Substitutions in a minibinder against a PqqD family protein from Entotheonella

Target sequence: MQTSLPRQVIPKTDVLFQPLNGESILLNLYTEQYYSLDDVGTRMWELFKAHGHVDTVIQHLLAVYNVEEGHLRRDLAVLIDHLVAAKLVTTEV

Starting binder sequence: MKRIYRRPKLRERGKGSLESFVRALARLLARYPNEELEARFNAAAEKYKKARTYEEKRAAIEQALEVLAAHSELVRKVFPRQ

The predicted pose of the binder on its target:
């Protein structure tokens, strides 16, 4: 269980990303599993793809969403843990 | 104005085989039929069936995802979300 945020989150190259009306589908071609992300998760994925650095991603998210930073950090840690478990991303501390 | 925040959710949906995409897209196309998109999807499905390498499978799936995205944009324009 990840209790702190990694420094970077790197989407894996074997993962296809398809936005759909604000949500998205992620397809892991290696594991042949696919997933969906809701609108907030989709924006988080897009930010990881664009920046990679978690602190930068947090700054962008706080500018967009009405959410307290500590709450956002906890939710982000949970999402990252799920993305790692699904083999959709790798992380660097 | 900032947007309403909700906890992000990752939902496991199933295997990424083209069969899963065919079923999902067929249901979407049945609700909002489009002959051109159906033809493009059938071409992607045939390409996937013939694929022998990872790269060929990837290309076919990417083509199928493009059809799904095009259909979703068309539906959004006709039936905008609230």
């Amino acid at each position: 269980m990840q209790t702190s945020l990694p420094r970077q989150v790197i989407p894996k190259t074997d993962v296809l990303f398809q936005p759909l009306n604000g949500e998205s589908i992620l397809l892991n071609l290696y594991t042949e599993q696919y997933y969906s992300l809701d609108d907030v998760g989709t924006r988080m994925w897009e930010l990881f793809k664009a920046h990679g650095h978690v602190d930068t991603v947090i700054q962008h998210l706080l500018a967009v969403y009405n959410v307290e930073e500590g709450h956002l950090r906890r939710d982000l840690a949970v999402l990252i843990d799920h993305l790692v478990a699904a083999k959709l991303v790798t992380t660097e501390v | 104005m900032k947007r309403i925040y909700r906890r992000p959710k990752l939902r496991e949906r199933g295997k990424g085989s083209l069969e899963s995409f065919v079923r999902a897209l067929a249901r979407l196309l049945a609700r909002y039929p489009n002959e051109e998109l159906e033809a493009r999807f059938n071409a992607a499905a045939e390409k996937y069936k013939k694929a022998r390498t990872y790269e060929e499978k990837r290309a076919a799936i990417e083509q199928a995802l493009e059809v799904l995205a095009a259909h979703s944009e068309l539906v959004r324009k006709v039936f905008p979300r609230q």

All structures and outcomes here come from computation rather than measurement, so real binding may differ.

1. The first design makes Y5T/I61R in the starting binder, our initial reference, and the predicted hold on the target is far looser. Binder Y5 had rested against target V40, Y65, V67 and L72 and hydrogen bonded to D75, while I61 lay against target L16, L27 and L29. The new binder cannot be placed reliably on the target. Shrinking the aromatic ring and pushing a charge among leucines are both plausible causes, and this design cannot separate them.

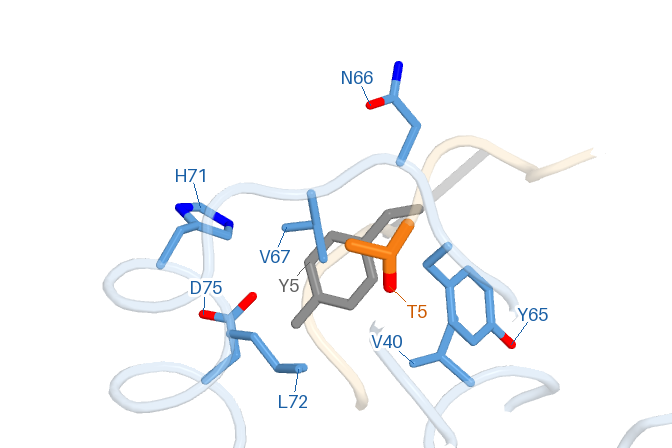
Y5T near target V40, Y65, V67, L72 and D75, with the old side chain gray, the new one orange and target residues blue. Dashes in these pictures mark polar contacts in a single prediction; the text follows the consensus of the predictions, so the two can differ.

2. Introduced into the reference, K15F produces no net change in predicted binding. The loop lysine only grazed target Q33, and the phenylalanine makes fuller contact with it. A ring against a polar side chain probably offers little, and the reference stays as it is.

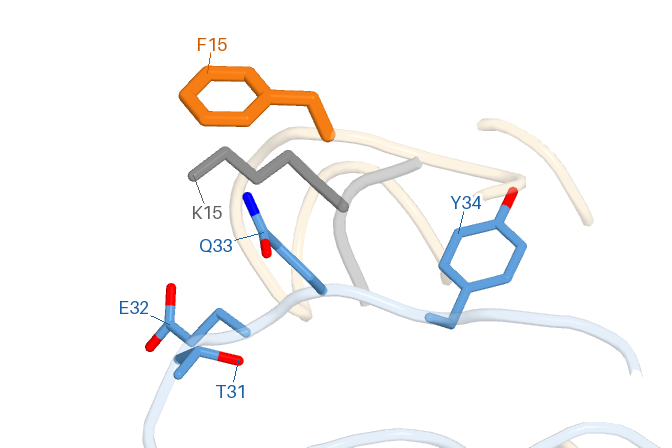
K15F beside target E32, Q33 and Y34.

3. There is reason to expect that E12K/R13P makes binding much stronger. Like the glutamate, K12 hydrogen bonds to target Q33 and lies against Y35. P13 stays against target Y34 and Y35 but gives up the arginine's hydrogen bonds to S36 and the Y34 backbone, while binder G16 gains a backbone hydrogen bond with Y34. Proline may steady the loop in a favorable shape, though neither substitution is tested alone. Both are carried forward as the new reference.

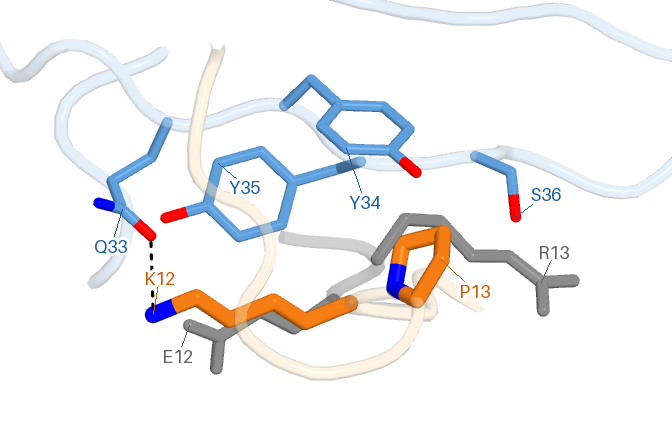
E12K/R13P along target Q33, Y34, Y35 and S36.

4. With R58W, the modelled hold is far looser. In the binder's third helix, R58 hydrogen bonded to the backbone of target T13 and touched L29. Tryptophan spreads over target D14, V15, L16 and L29, but the bond to T13 goes, as does one from binder Y54 to target D14. The added bulk seems a poor trade for a flexible donor that reaches the backbone.

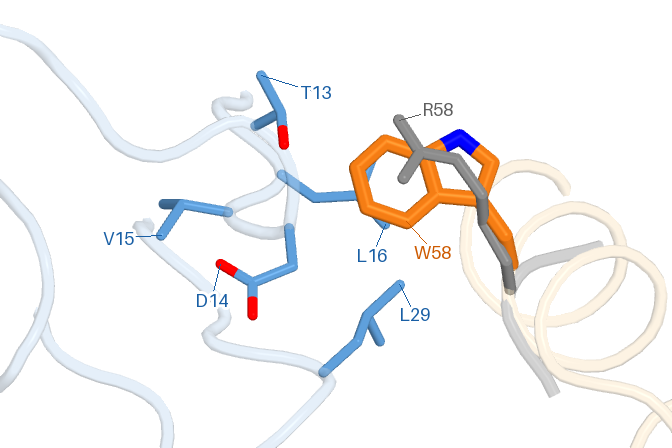
R58W near target T13, D14, V15, L16 and L29.

5. R11Y/S72A leaves predicted binding about where it was, and is not kept. Binder position 11 pairs with target S36 through the backbone, which tyrosine preserves while also leaning on that serine. A72, in the third helix, loses the hydrogen bond to target N21 and only skims L20 and N21. The bond from binder Y54 to target D14 disappears again, suggesting that its loss alone does not explain design 4.

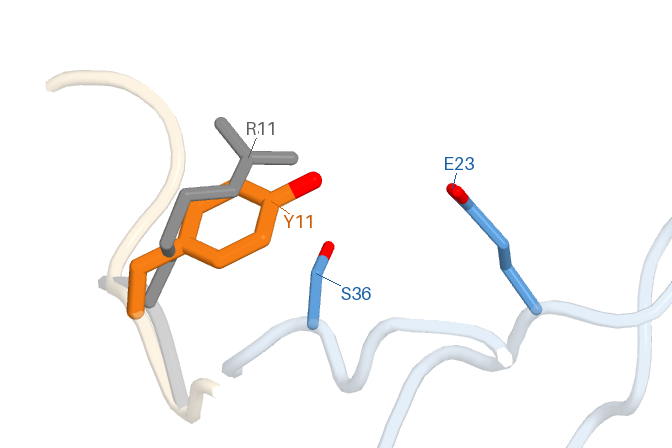
R11Y beside target E23 and S36.

6. For L10K/F21H, expect much weaker binding. Binder L10 had nestled among target Y35, L37, H82, L83 and L88, and F21, in the first helix, lay against target L27 and Y34. No trustworthy arrangement of the complex emerges afterward. Each substitution brings polarity to a largely hydrophobic site, so either or both could be responsible.

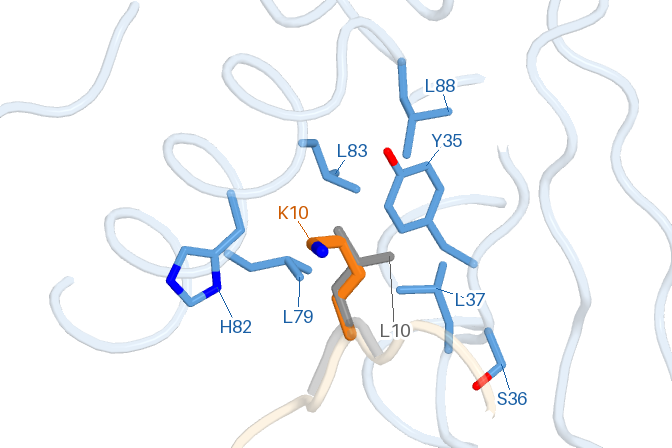
L10K among target Y35, L37, H82, L83 and L88.

7. F21S on its own gives a far looser computed hold. Serine loses the ring's contact with target L27 and hardly reaches Y34. Binder L18 and K57 also lose their backbone hydrogen bond and salt bridge, respectively, with target E32, and binder L65 leaves L27. New contacts with target Q18, N21 and Q33 do not compensate. The phenylalanine probably both covers the target and helps seat the binder's helices.

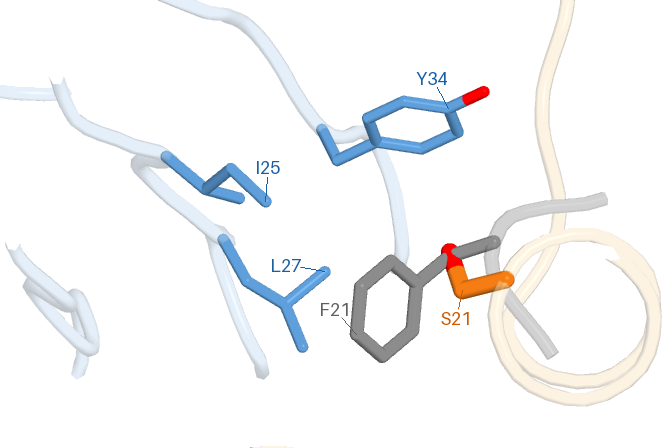
F21S near target I25, L27 and Y34.

8. Putting R3K into the reference has no net effect on predicted binding. Either residue in this N-terminal loop forms backbone hydrogen bonds with target V64 and N66 and rests against V64 and Y65. Both also put a positive charge near target R43, so this design says nothing about relieving that possible repulsion. R3 stays.

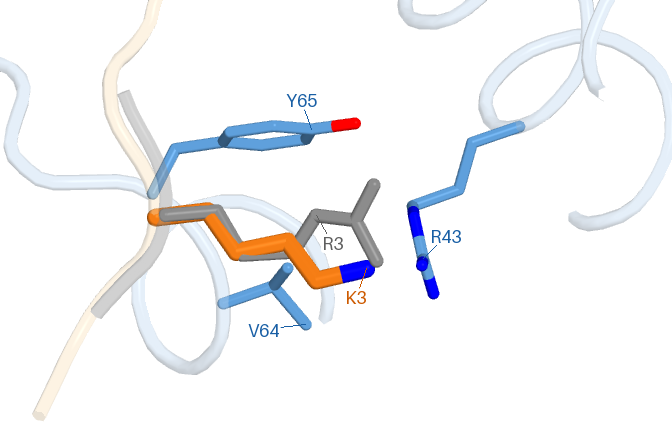
R3K near target R43, V64 and Y65.

9. I61L is expected to make binding stronger. In the reference, this third-helix isoleucine touches target L16 and L29, whereas leucine contacts L27. Binder R58 now reaches target L16, A69 meets Q18, and K12 settles against Q33. Leucine is similarly hydrophobic but branches farther from the backbone, which may let the helix fit the target's leucines better. This design becomes the reference.

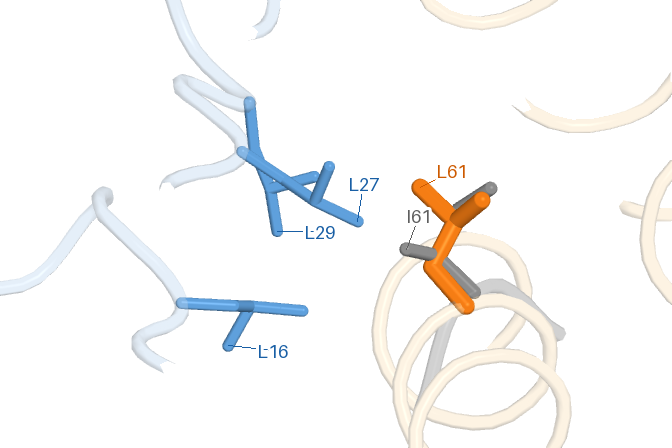
I61L facing target L16, L27 and L29.

10. Next is L18K/R81F, and the predicted hold is far looser. Binder L18, in the first helix, lay against target L27, L29 and E32 and shared a backbone hydrogen bond with E32. Lysine keeps no lasting contact. Binder G16 loses its bond to target Y34 and L65 leaves L27, although L61 gains L29. Position 81 has no stable target contact before or after, so the lost leucine is the likelier cause, though it is not isolated.

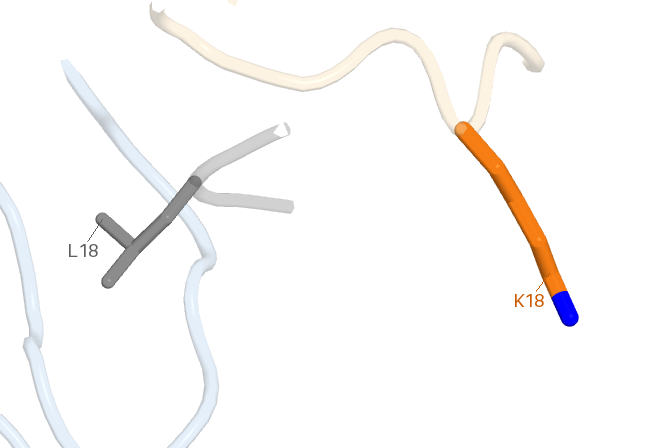
L18K, with the old binder superimposed on the new model and no target residue near enough to show.

11. Added to the reference, G16V produces a large loss in modelled binding. The loop glycine made a backbone hydrogen bond with target Y34. Valine merely presses against that tyrosine, and binder K12 loses its close fit against target Q33. Glycine can adopt backbone angles that valine cannot, and the loop may need them here.

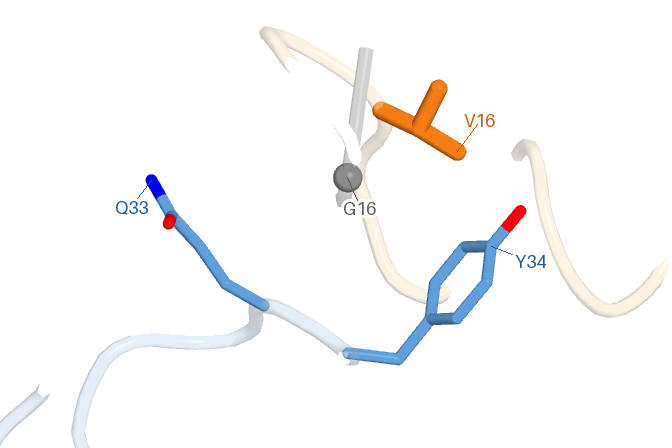
G16V beside target Q33 and Y34.

12. A24P should make binding much weaker, according to the prediction. Both residues only brush target Y34, and the loss of contact between binder A69 and target Q18 hardly explains so large an effect. Proline lacks the backbone NH that a helix relies on, so it may distort the first helix, which carries binder L18 and F21.

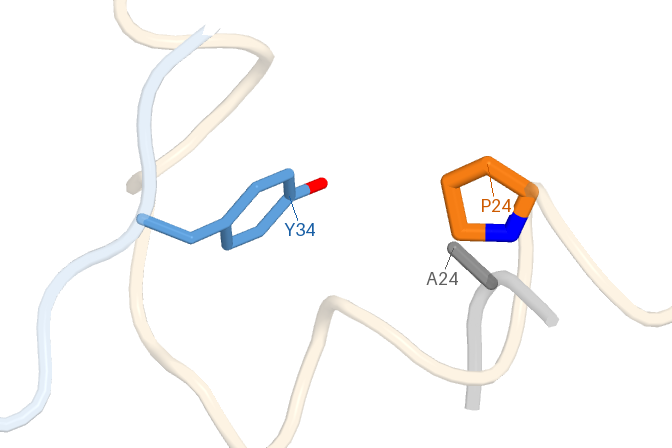
A24P near target Y34.

13. With I4R, the computed hold is neither tighter nor looser. Isoleucine and arginine alike have only glancing contact with target Y65. This loop side chain appears to contribute little, and the reference keeps I4.

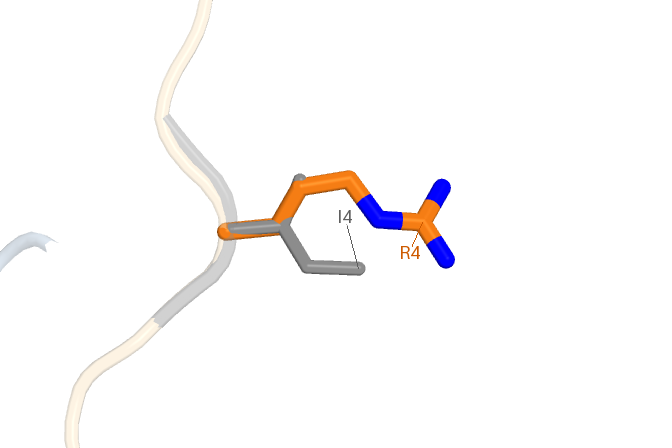
I4R, with no target residue close enough to draw.

14. R7L produces no net change in predicted binding and is not adopted. Both side chains lie against target D75. Although arginine beside aspartate suggests a salt bridge, none is modelled, which may be why this loop position can give up its charge.

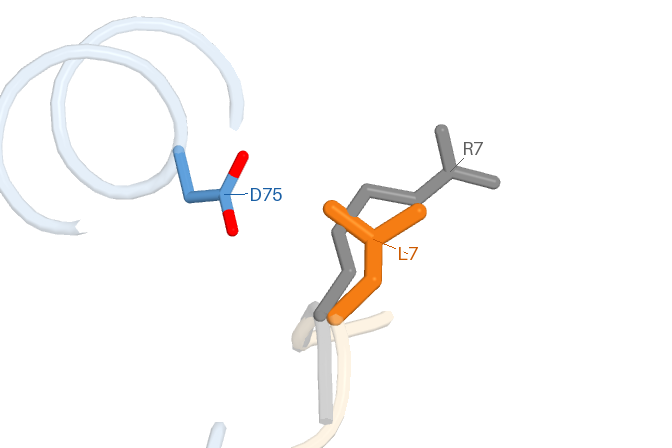
R7L beside target D75.

15. S17I/R81Y is expected to weaken binding greatly. The loop serine only skirted target E32, Q33 and Y34, while isoleucine sits against L27 and Y34. Y81 reaches target E23 and S36, where arginine had no lasting contact. However, the backbone hydrogen bonds from binder K9 to target D38 and from binder G16 to target Y34 vanish, and K12 fits less closely against target Q33. The new contacts may displace the loop, but the blame cannot be assigned to either substitution.

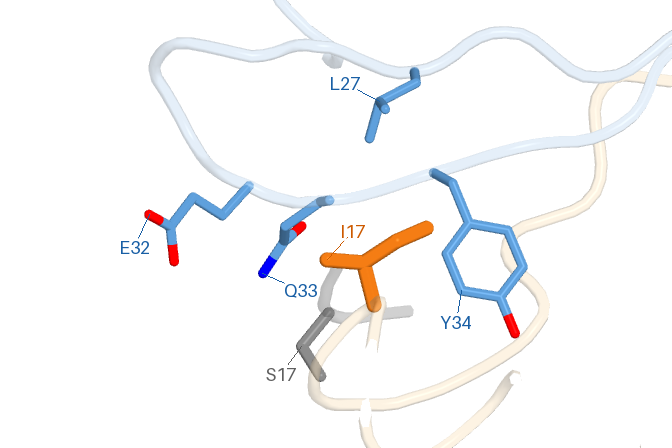
S17I near target L27, E32, Q33 and Y34.

16. K77A leaves the modelled hold essentially unchanged. Neither lysine nor alanine at this third-helix position makes a persistent target contact, so there is apparently little to gain or lose. K77 remains.

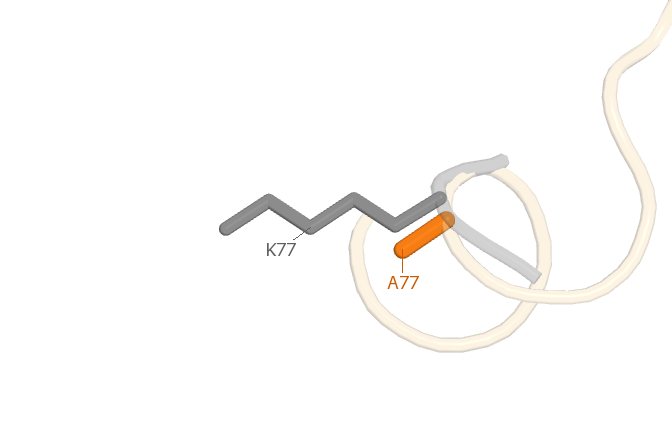
K77A, with no target residue near enough to appear.

17. Introduced together, L10I/L61V produce a loss in predicted binding. I10 keeps target Y35, L37 and H82 and gains L79, but loses L83 and L88. V61 touches target L16 and L29 as well as L27, and binder L65 gains target I25. Meanwhile, binder L18 leaves target L27 and L29, and F21 leaves L27. Side chains that branch next to the backbone may fit these sites less well, consistent with design 9, though the individual effects are unresolved.

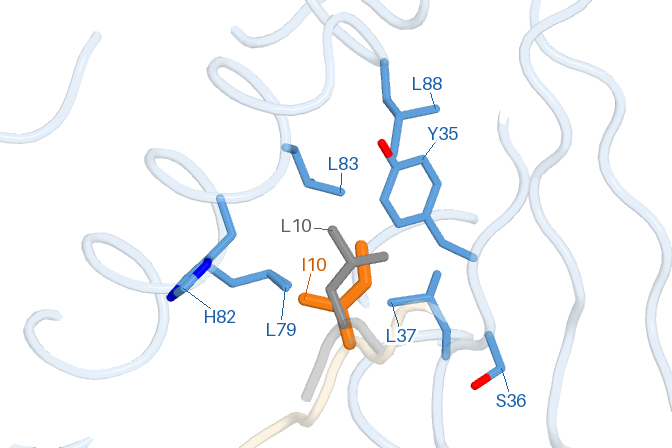
L10I among target Y35, L37, L79, H82, L83 and L88.

18. For I4R/R76E, expect binding that is neither stronger nor weaker. Binder position 4 again just grazes target Y65. R76, in the third helix, touched target N21, and glutamate lets go, while binder V75 and F79 gain contact with target L20 and I25, respectively. These shifts may offset each other or simply be minor, and the reference is unchanged.

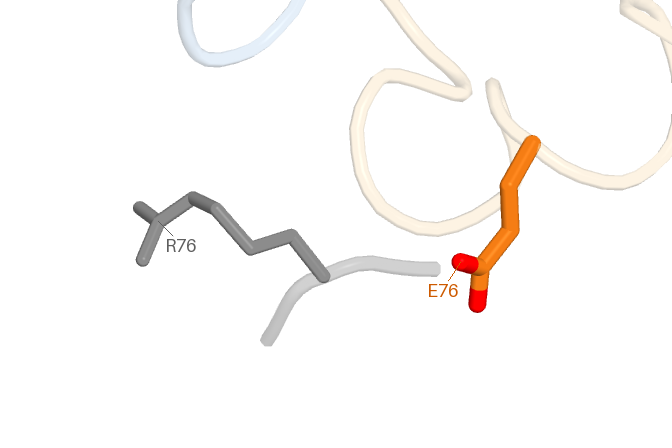
R76E, with the old binder overlaid on the new model and no target residue close enough to show.

19. With I4R/R27E, the predicted hold is about the same. R4 still has only marginal contact with target Y65, and binder position 27, in the first helix, has no stable contact with either charge. Neither side chain seems important to the interface, and neither substitution is kept.

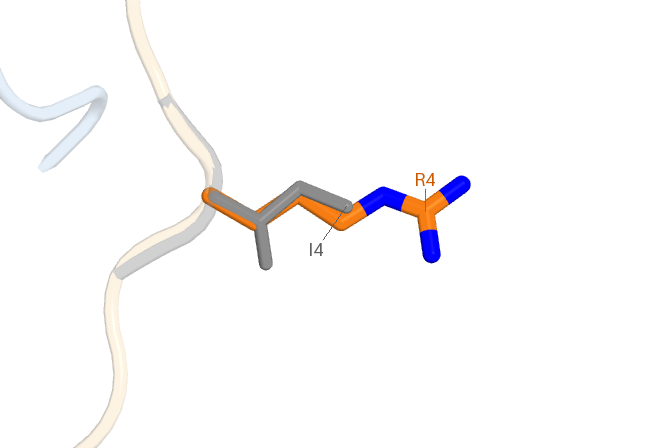
I4R, with no target residue within drawing range.

The best design overall is design 9, which carries E12K/R13P/I61L. Its interface is modelled with confidence, and it is predicted to bind far better than the starting binder.

Final binder sequence: MKRIYRRPKLRKPGKGSLESFVRALARLLARYPNEELEARFNAAAEKYKKARTYEEKRAALEQALEVLAAHSELVRKVFPRQ

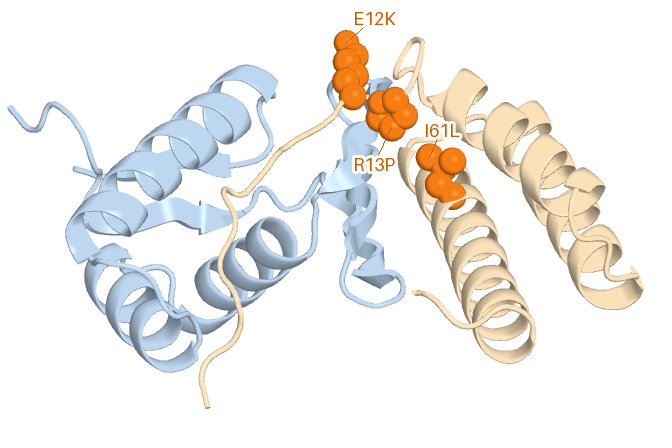
The final complex, with the target pale blue, the binder pale orange and the side chains that differ from the start as orange spheres.

The predictions favor a binder that lays an extended loop along the target, with backbone hydrogen bonds from binder R3 to target V64 and N66, K9 to D38, R11 to S36 and G16 to Y34. They favor keeping an aromatic hydrogen bond donor at binder position 5, near target V40 and D75, and leucine at 10, near target L37 and L83, although both were changed only alongside other substitutions. K12 with P13 is preferred, as is glycine at 16.

On the helices, the predictions favor hydrophobic cover for target L16, L27 and L29, supplied by binder L18, F21, L61 and L65, with R58 reaching the backbone of target T13. Binder positions 3, 4, 7, 11, 15, 27, 72, 76 and 77 tolerate the substitutions tried, without a predicted benefit. The things to avoid appear to be charged or small polar residues at the hydrophobic anchors, proline within the first helix, and bulk that gains contact at the expense of hydrogen bonds to the target's backbone.